The site on this STAS domain-containing protein, from an unclassified Novosphingobium, posed a problem of covering a largely nonpolar surface while satisfying the polar groups in and around it. Its helices presented leucine, alanine and phenylalanine side chains, interspersed with glutamines and bordered by charged residues and a proline-rich loop.

Target sequence: MSIVVESEIVRLVGACPVEDAEPLLLALQDDPQRVVDVSAMEGAHFAVLQLLALFARRIEGDFADPLLQRLSFAAPQPPAL

Starting design, an 89-residue minibinder: MSLAERYYEVNINLFEVLREENGVSPSAEEALKRFLDEVLKNLNLSEEEFERIIREKFRELVREFPGLSEVFYDYFIFAKLFYKAVKRQ

The binder met the site with helices 1 and 4. All structures and binding outcomes were computed, and none was checked by experiment. Each candidate was built from the running best and compared with it, and an edit was carried forward only when it improved the prediction.

## Candidate 1: Ala85Leu

Binder Ala85, near the end of helix 4, lay against target Leu25 and Phe55, and its backbone hydrogen-bonded to target Gln29. Ala85Leu was flagged for a large loss of predicted affinity. The binder could no longer be placed on the target with confidence, so there were no new contacts to interpret. Leucine may have been too long for the space where the helices met.

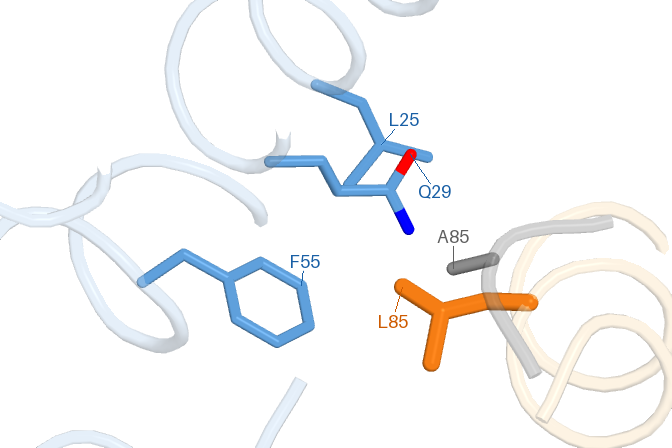
Ala85Leu is shown with target Leu25, Gln29 and Phe55, with the old side chain in gray, the new one in orange and target residues in blue. Here and below, any dashes link polar atoms that lie close in one sampled model; a bond that most other predictions lack is treated as absent in the text.

## Candidate 2: Arg6Ile

In helix 1, binder Arg6 donated a hydrogen bond to the backbone of target Ala53. Arg6Ile was expected to weaken the complex severely, and no reliable bound arrangement emerged. Isoleucine has neither the reach nor the side-chain donors of arginine, so the edit probably removed a polar anchor for this end of the helix.

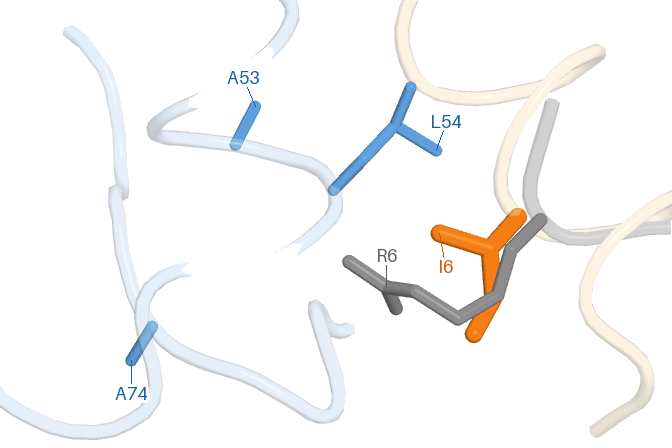
Arg6Ile is shown with target Ala53, Leu54 and Ala74.

## Candidate 3: Leu81Phe

Binder Leu81, in helix 4, nestled among target Ala21, Glu22, Leu25 and Leu51. In the prediction, the Leu81Phe mutant looked like a step backward. The ring kept only target Ala21 and Glu22, and the salt bridge from binder Lys84 to that glutamate disappeared, although binder Arg6 gained contact with target Leu54. A rigid ring apparently fitted poorly against target Leu25 and Leu51.

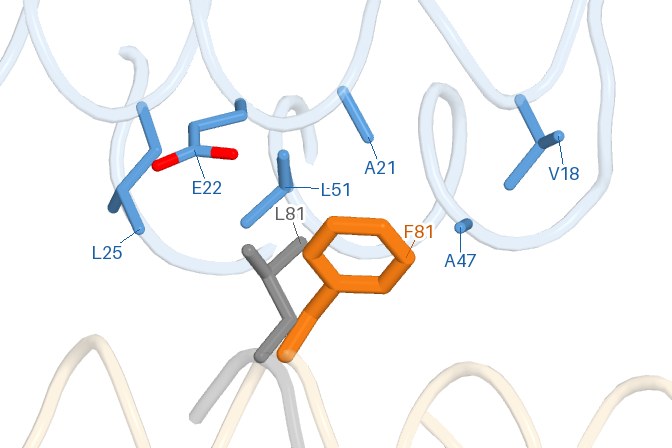
Leu81Phe is shown with target Val18, Ala21, Glu22, Leu25, Ala47 and Leu51.

## Candidate 4: Ile12Leu

Binder Ile12, in helix 1, made no consistent contact with the target. Ile12Leu registered as making little difference to predicted affinity, and the starting design remained the running best. Leucine also stayed out of the interface, which probably explained why the two isomers were interchangeable.

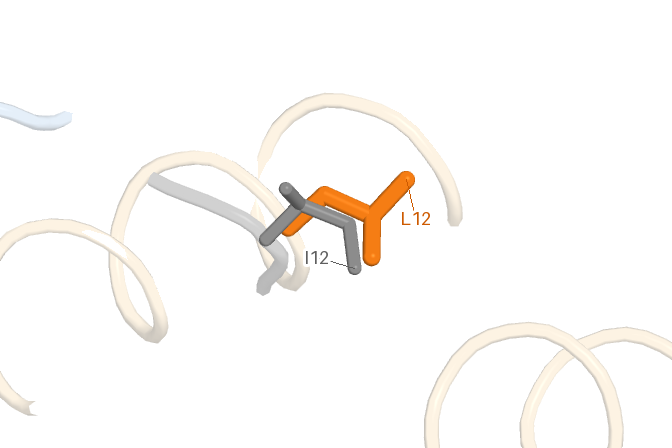
Ile12Leu is shown with no target residue near enough to be drawn.

## Candidate 5: Val71Leu

Binder Val71, in helix 4, had no stable partner on the target. Val71Leu was expected to strengthen the complex, and the candidate became the running best. The leucine reached target Phe46, already flanked by binder Leu14, Asp74 and Tyr75. Its extra carbon probably closed a gap and buried more of the aromatic ring.

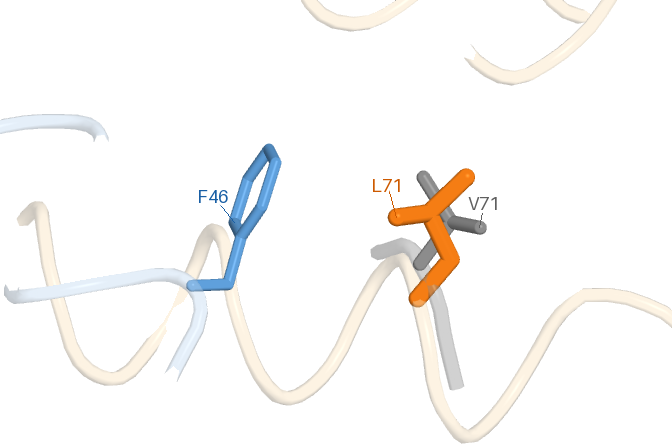
Val71Leu is shown with target Phe46.

## Candidate 6: Tyr75Phe

One helical turn along, binder Tyr75 rested on target Phe46. The modelled Tyr75Phe mutant looked like a setback and was not kept. The phenylalanine only grazed target Gln50, and binder Leu3 lost contact with target Leu54. The hydroxyl may have helped orient the ring in this design, although it had no evident hydrogen bond to the target.

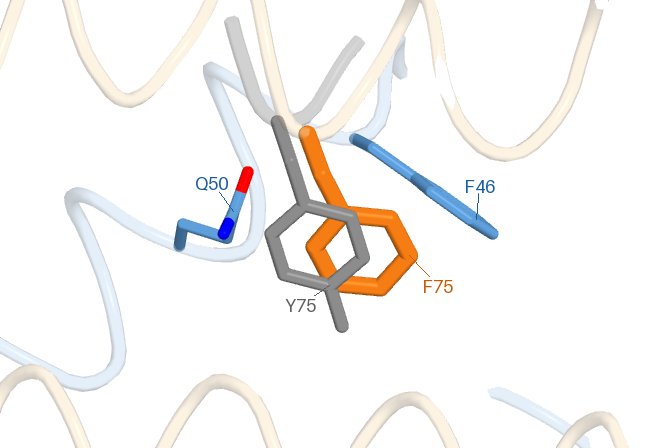
Tyr75Phe is shown with target Phe46 and Gln50.

## Candidate 7: Phe78Met

Binder Phe78, in helix 4, covered target Ala47, Gln50, Leu51 and Leu54. Phe78Met was marked as roughly neutral for predicted affinity and was not carried forward. Methionine touched target Phe46, Ala47 and Gln50, with a backbone hydrogen bond to the last. Helix 1 gained packing on target Leu49 and Gln50, while other contacts lapsed, including the salt bridge from binder Glu21 to target Arg70. The gains and losses may have cancelled.

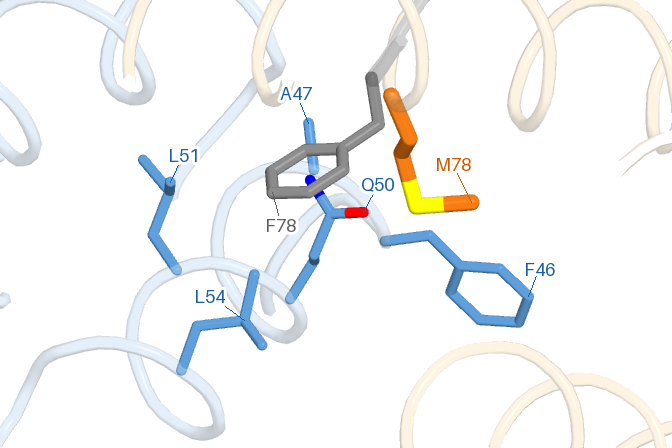
Phe78Met is shown with target Phe46, Ala47, Gln50, Leu51 and Leu54.

## Candidate 8: Glu20Ala

Binder Glu20, in helix 1, formed a salt bridge with target Arg70. Glu20Ala was expected to leave the complex about as stable as before, so glutamate stayed. Alanine made no lasting target contact. The bridge was probably worth little because water competes for exposed charges and neighboring binder Glu21 could pair with the same arginine.

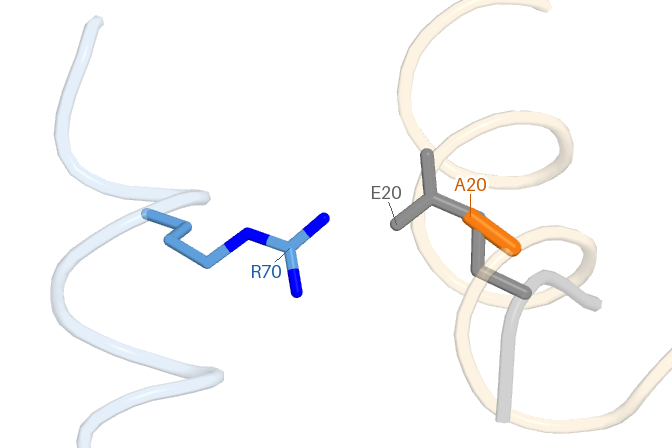
Glu20Ala is shown with target Arg70.

## Candidate 9: Asn13Ala

Binder Asn13, in helix 1, had no persistent target contact. The Asn13Ala mutant looked like an improvement in the prediction, and the edit joined Val71Leu in the running best. Alanine brushed target Ala74, Ala75 and Pro76. Binder Arg6 also gained a hydrogen bond to the backbone of target Pro76 and contacts with target Pro78 and Pro79. The smaller side chain probably let this loop settle against the binder, and alanine's preference for helices may have helped.

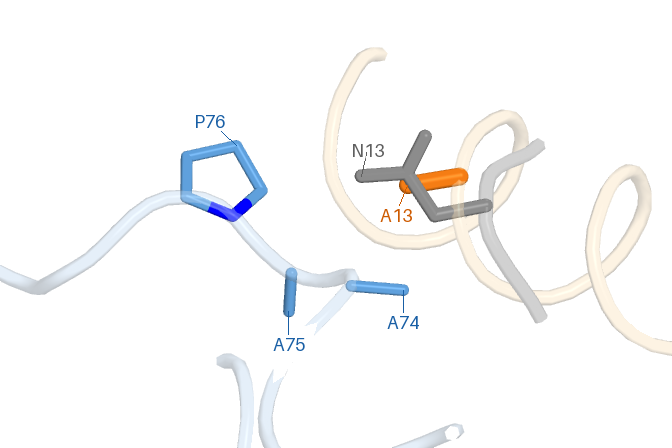
Asn13Ala is shown with target Ala74, Ala75 and Pro76.

## Candidate 10: Val10Met

In the running best, binder Val10 of helix 1 touched target Ala53 and Ala75. Val10Met registered no clear change in predicted affinity and was set aside. Methionine added target Gln50 and Leu54 to those contacts. Binder Arg6 gained packing on target Leu54 but lost hydrogen bonds to the backbone of target Ala53 and Gln77, which may have offset the wider coverage.

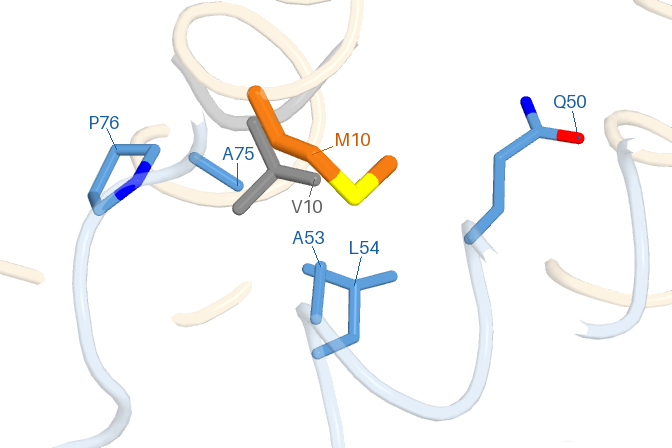
Val10Met is shown with target Gln50, Ala53, Leu54, Ala75 and Pro76.

## Candidate 11: Tyr75Phe

With Asn13Ala in place, binder Tyr75 still leaned on target Phe46. Tyr75Phe was again expected to weaken the complex. This time the ring stayed on Phe46, but binder Arg6 lost hydrogen bonds to the backbone of target Pro76 and Gln77, and packing shifted along helix 1. The cost may therefore have been indirect, though the contacts did not reveal how the hydroxyl mattered.

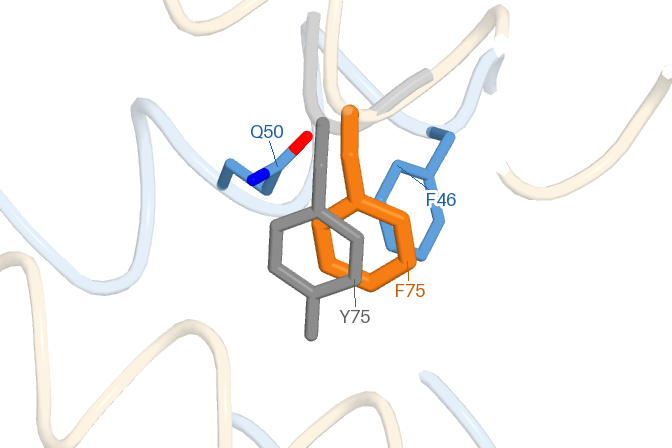
Tyr75Phe is shown beside target Phe46 and Gln50.

## Candidate 12: Leu14Met

Binder Leu14, in helix 1, sat against target Phe46, Gln50 and Leu71. Leu14Met was flagged for a gain in predicted affinity and entered the running best alongside Val71Leu+Asn13Ala. Methionine kept those partners and added target Leu49 and Ala74, although binder Arg6 let go of target Gln77 and Pro79. The longer, flexible side chain probably filled the nonpolar space between the target's helices and loop more completely.

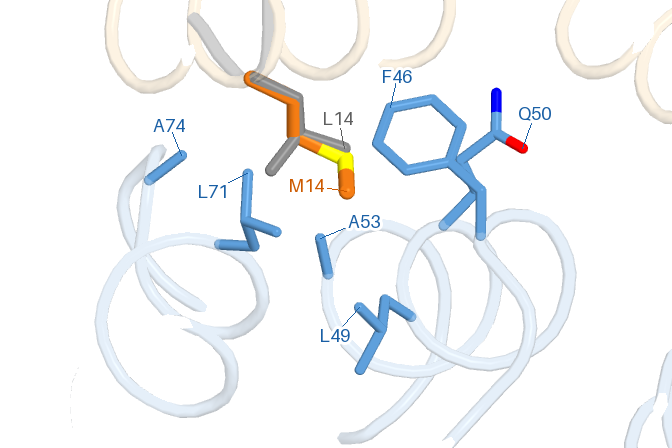
Leu14Met is shown with target Phe46, Leu49, Gln50, Ala53, Leu71 and Ala74.

## Candidate 13: Ala13Glu

Binder Ala13 now lay directly against target Ala74 and Ala75. As modelled, the Ala13Glu mutant looked like a step backward. Glutamate touched target Phe73 in place of the two alanines. A longer, polar side chain probably could not share the close fit that a methyl group made with this loop.

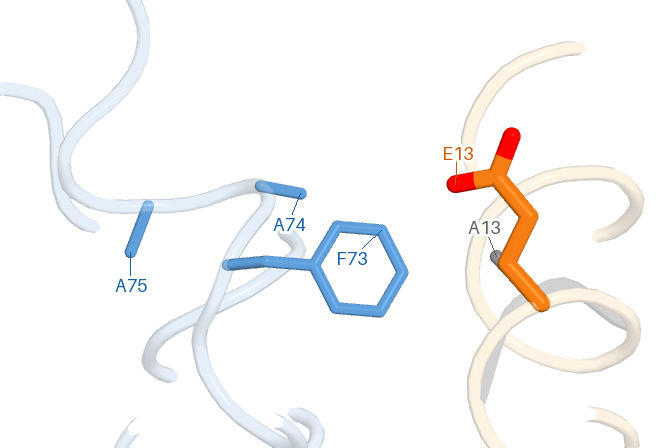
Ala13Glu is shown with target Phe73, Ala74 and Ala75.

## Candidate 14: Tyr75Phe

In the design carrying Leu14Met, binder Tyr75 remained in contact with target Phe46. Here Tyr75Phe was expected to leave binding essentially unchanged, and tyrosine was retained. Phenylalanine held the same contact, and binder Ala85 gained target Phe55. However, binder Leu71 left target Phe46, and binder Asp74 lost its hydrogen bond to target His45. The hydroxyl's value seemed to depend on the surrounding sequence.

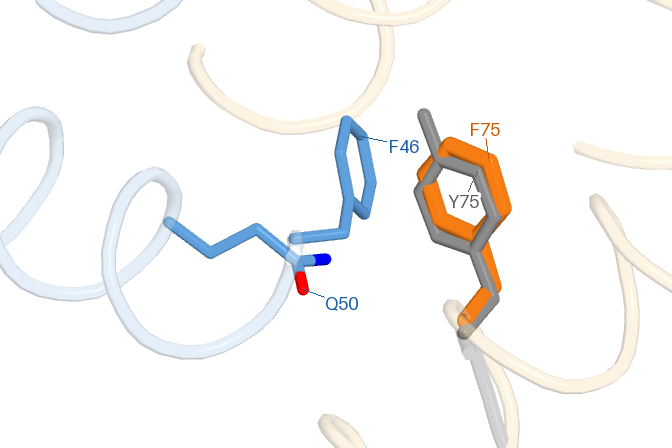
Tyr75Phe is shown near target Phe46 and Gln50.

## Candidate 15: Ala13Gln

Ala13Gln put a neutral amide where the binder's methyl group had met target Ala74 and Ala75. The edit was flagged for a large drop in predicted affinity. Glutamine traded both alanines for target Phe73, which binder Met14 also picked up. Since asparagine, glutamate and glutamine all fared worse than alanine, bulk or polarity was a likelier obstacle than charge alone.

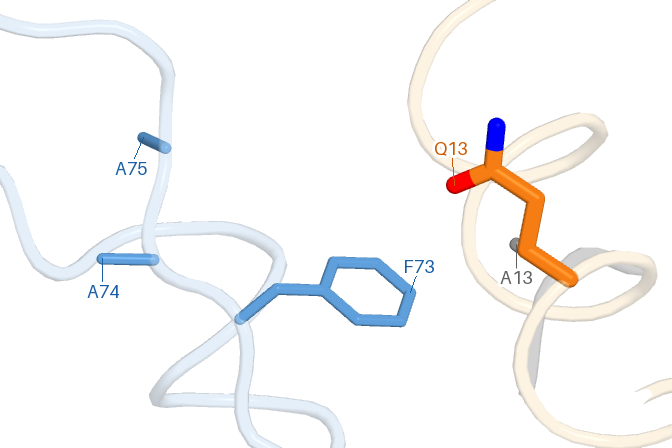
Ala13Gln is shown with target Phe73, Ala74 and Ala75.

## Candidate 16: Leu81Val

Leu81Val shortened the binder side chain that contacted target Ala21, Glu22, Leu25 and Leu51. It was expected to have little effect on the strength of the complex and was not adopted. Valine only skimmed target Ala21, Leu25 and Leu51, while binder Ala85 gained target Phe55. This position apparently tolerated a smaller aliphatic residue better than a larger aromatic one.

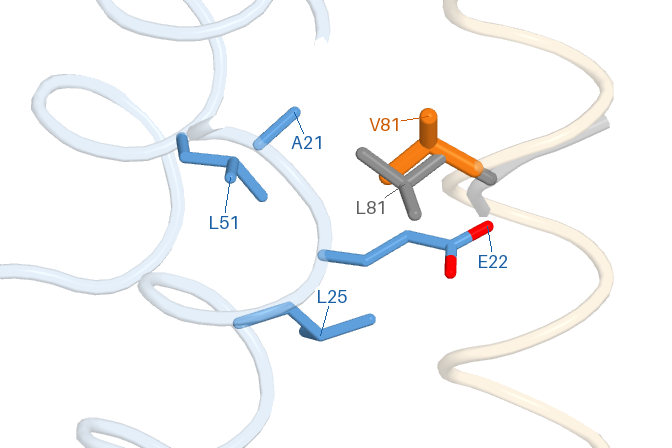
Leu81Val is shown with target Ala21, Glu22, Leu25 and Leu51.

## Candidate 17: Phe78Leu

Binder Phe78 still spanned target Ala47, Gln50, Leu51 and Leu54. The Phe78Leu mutant looked far worse in the prediction. Leucine contacted target Phe46, Ala47 and Gln50, with a backbone hydrogen bond to Gln50. Despite some new contacts along helix 1, binder Arg6 and Val10 lost interactions with target Leu54, and binder Ala13 lost target Ala74. Methionine had made the same local contacts without penalty in an earlier design, so those did not explain the result. Branched leucine may have adapted less readily.

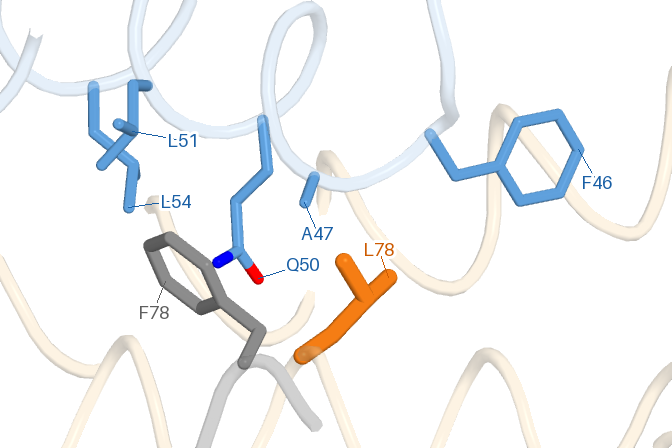
Phe78Leu is shown with target Phe46, Ala47, Gln50, Leu51 and Leu54.

## Candidate 18: Leu18Phe

Binder Leu18, in helix 1, bridged target Phe46 and Leu71. Leu18Phe was marked by a large loss of predicted affinity. The phenylalanine found no stable contact with the target, although binder Ala85 gained target Phe55 at the far end of the site. The ring was probably too bulky for the space that leucine had occupied.

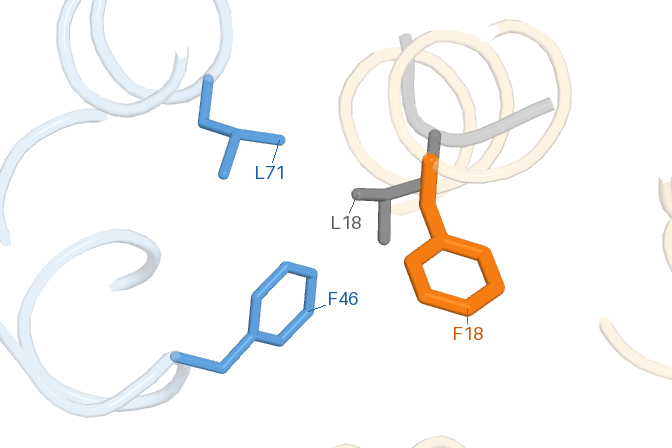
Leu18Phe is shown with target Phe46 and Leu71.

## Candidate 19: Ala85Val

Binder Ala85 touched target Leu25 and kept its backbone hydrogen bond to target Gln29. Ala85Val was expected to leave binding about the same and was not kept. Valine contacted target Leu25 and Phe55 without that hydrogen bond. Binder Leu81 lost target Ala21 and Glu22, and binder Arg88 lost target Leu26. Modest extra bulk apparently fitted, but at the expense of neighboring contacts.

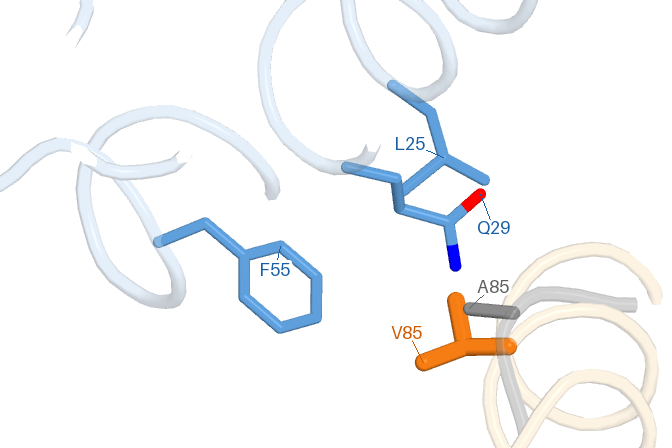
Ala85Val is shown with target Leu25, Gln29 and Phe55.

## The final design

The best design overall carried Val71Leu+Asn13Ala+Leu14Met. It was predicted to be far better than the starting design, and its interface was modelled with confidence.

Final sequence: MSLAERYYEVNIAMFEVLREENGVSPSAEEALKRFLDEVLKNLNLSEEEFERIIREKFRELVREFPGLSELFYDYFIFAKLFYKAVKRQ

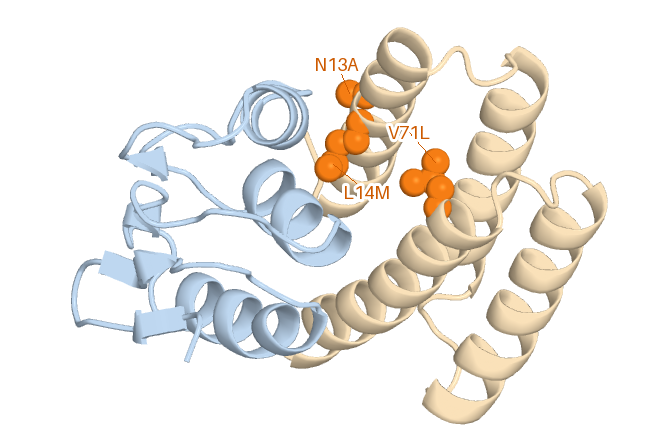
The whole final complex is shown with the target in pale blue, the binder in pale orange and the side chains of Val71Leu+Asn13Ala+Leu14Met as orange spheres.

## What the predictions favored

The predictions favored a close nonpolar enclosure of target Phe46, built from methionine at binder position 14, leucines at 18 and 71, and tyrosine at 75. Beside it, binder Phe78 covered target Leu51 and Leu54, with methionine a tolerated substitute. Binder position 81 suited an aliphatic residue, leucine or valine. Where the chains came closest, small side chains were preferred: alanine at binder position 13, against the target's loop, and alanine or valine at 85.

Among polar groups, the strongest case was for binder Arg6, which hydrogen-bonded to the target backbone, whereas the salt bridge from binder Glu20 appeared dispensable. Binder Asn11, Glu21, Asp74, Lys84 and Arg88 paired with target Gln50, Arg70, His45, Glu22 and Gln29, respectively, but their contributions were not tested.

On the binder, the predictions disfavored phenylalanine at 18 or 81, leucine at 78 or 85, isoleucine at 6, and larger polar residues at 13. Removing the hydroxyl of binder Tyr75 never helped. Longer side chains improved predicted binding where they added nonpolar packing around target Phe46 without giving up their own existing contacts.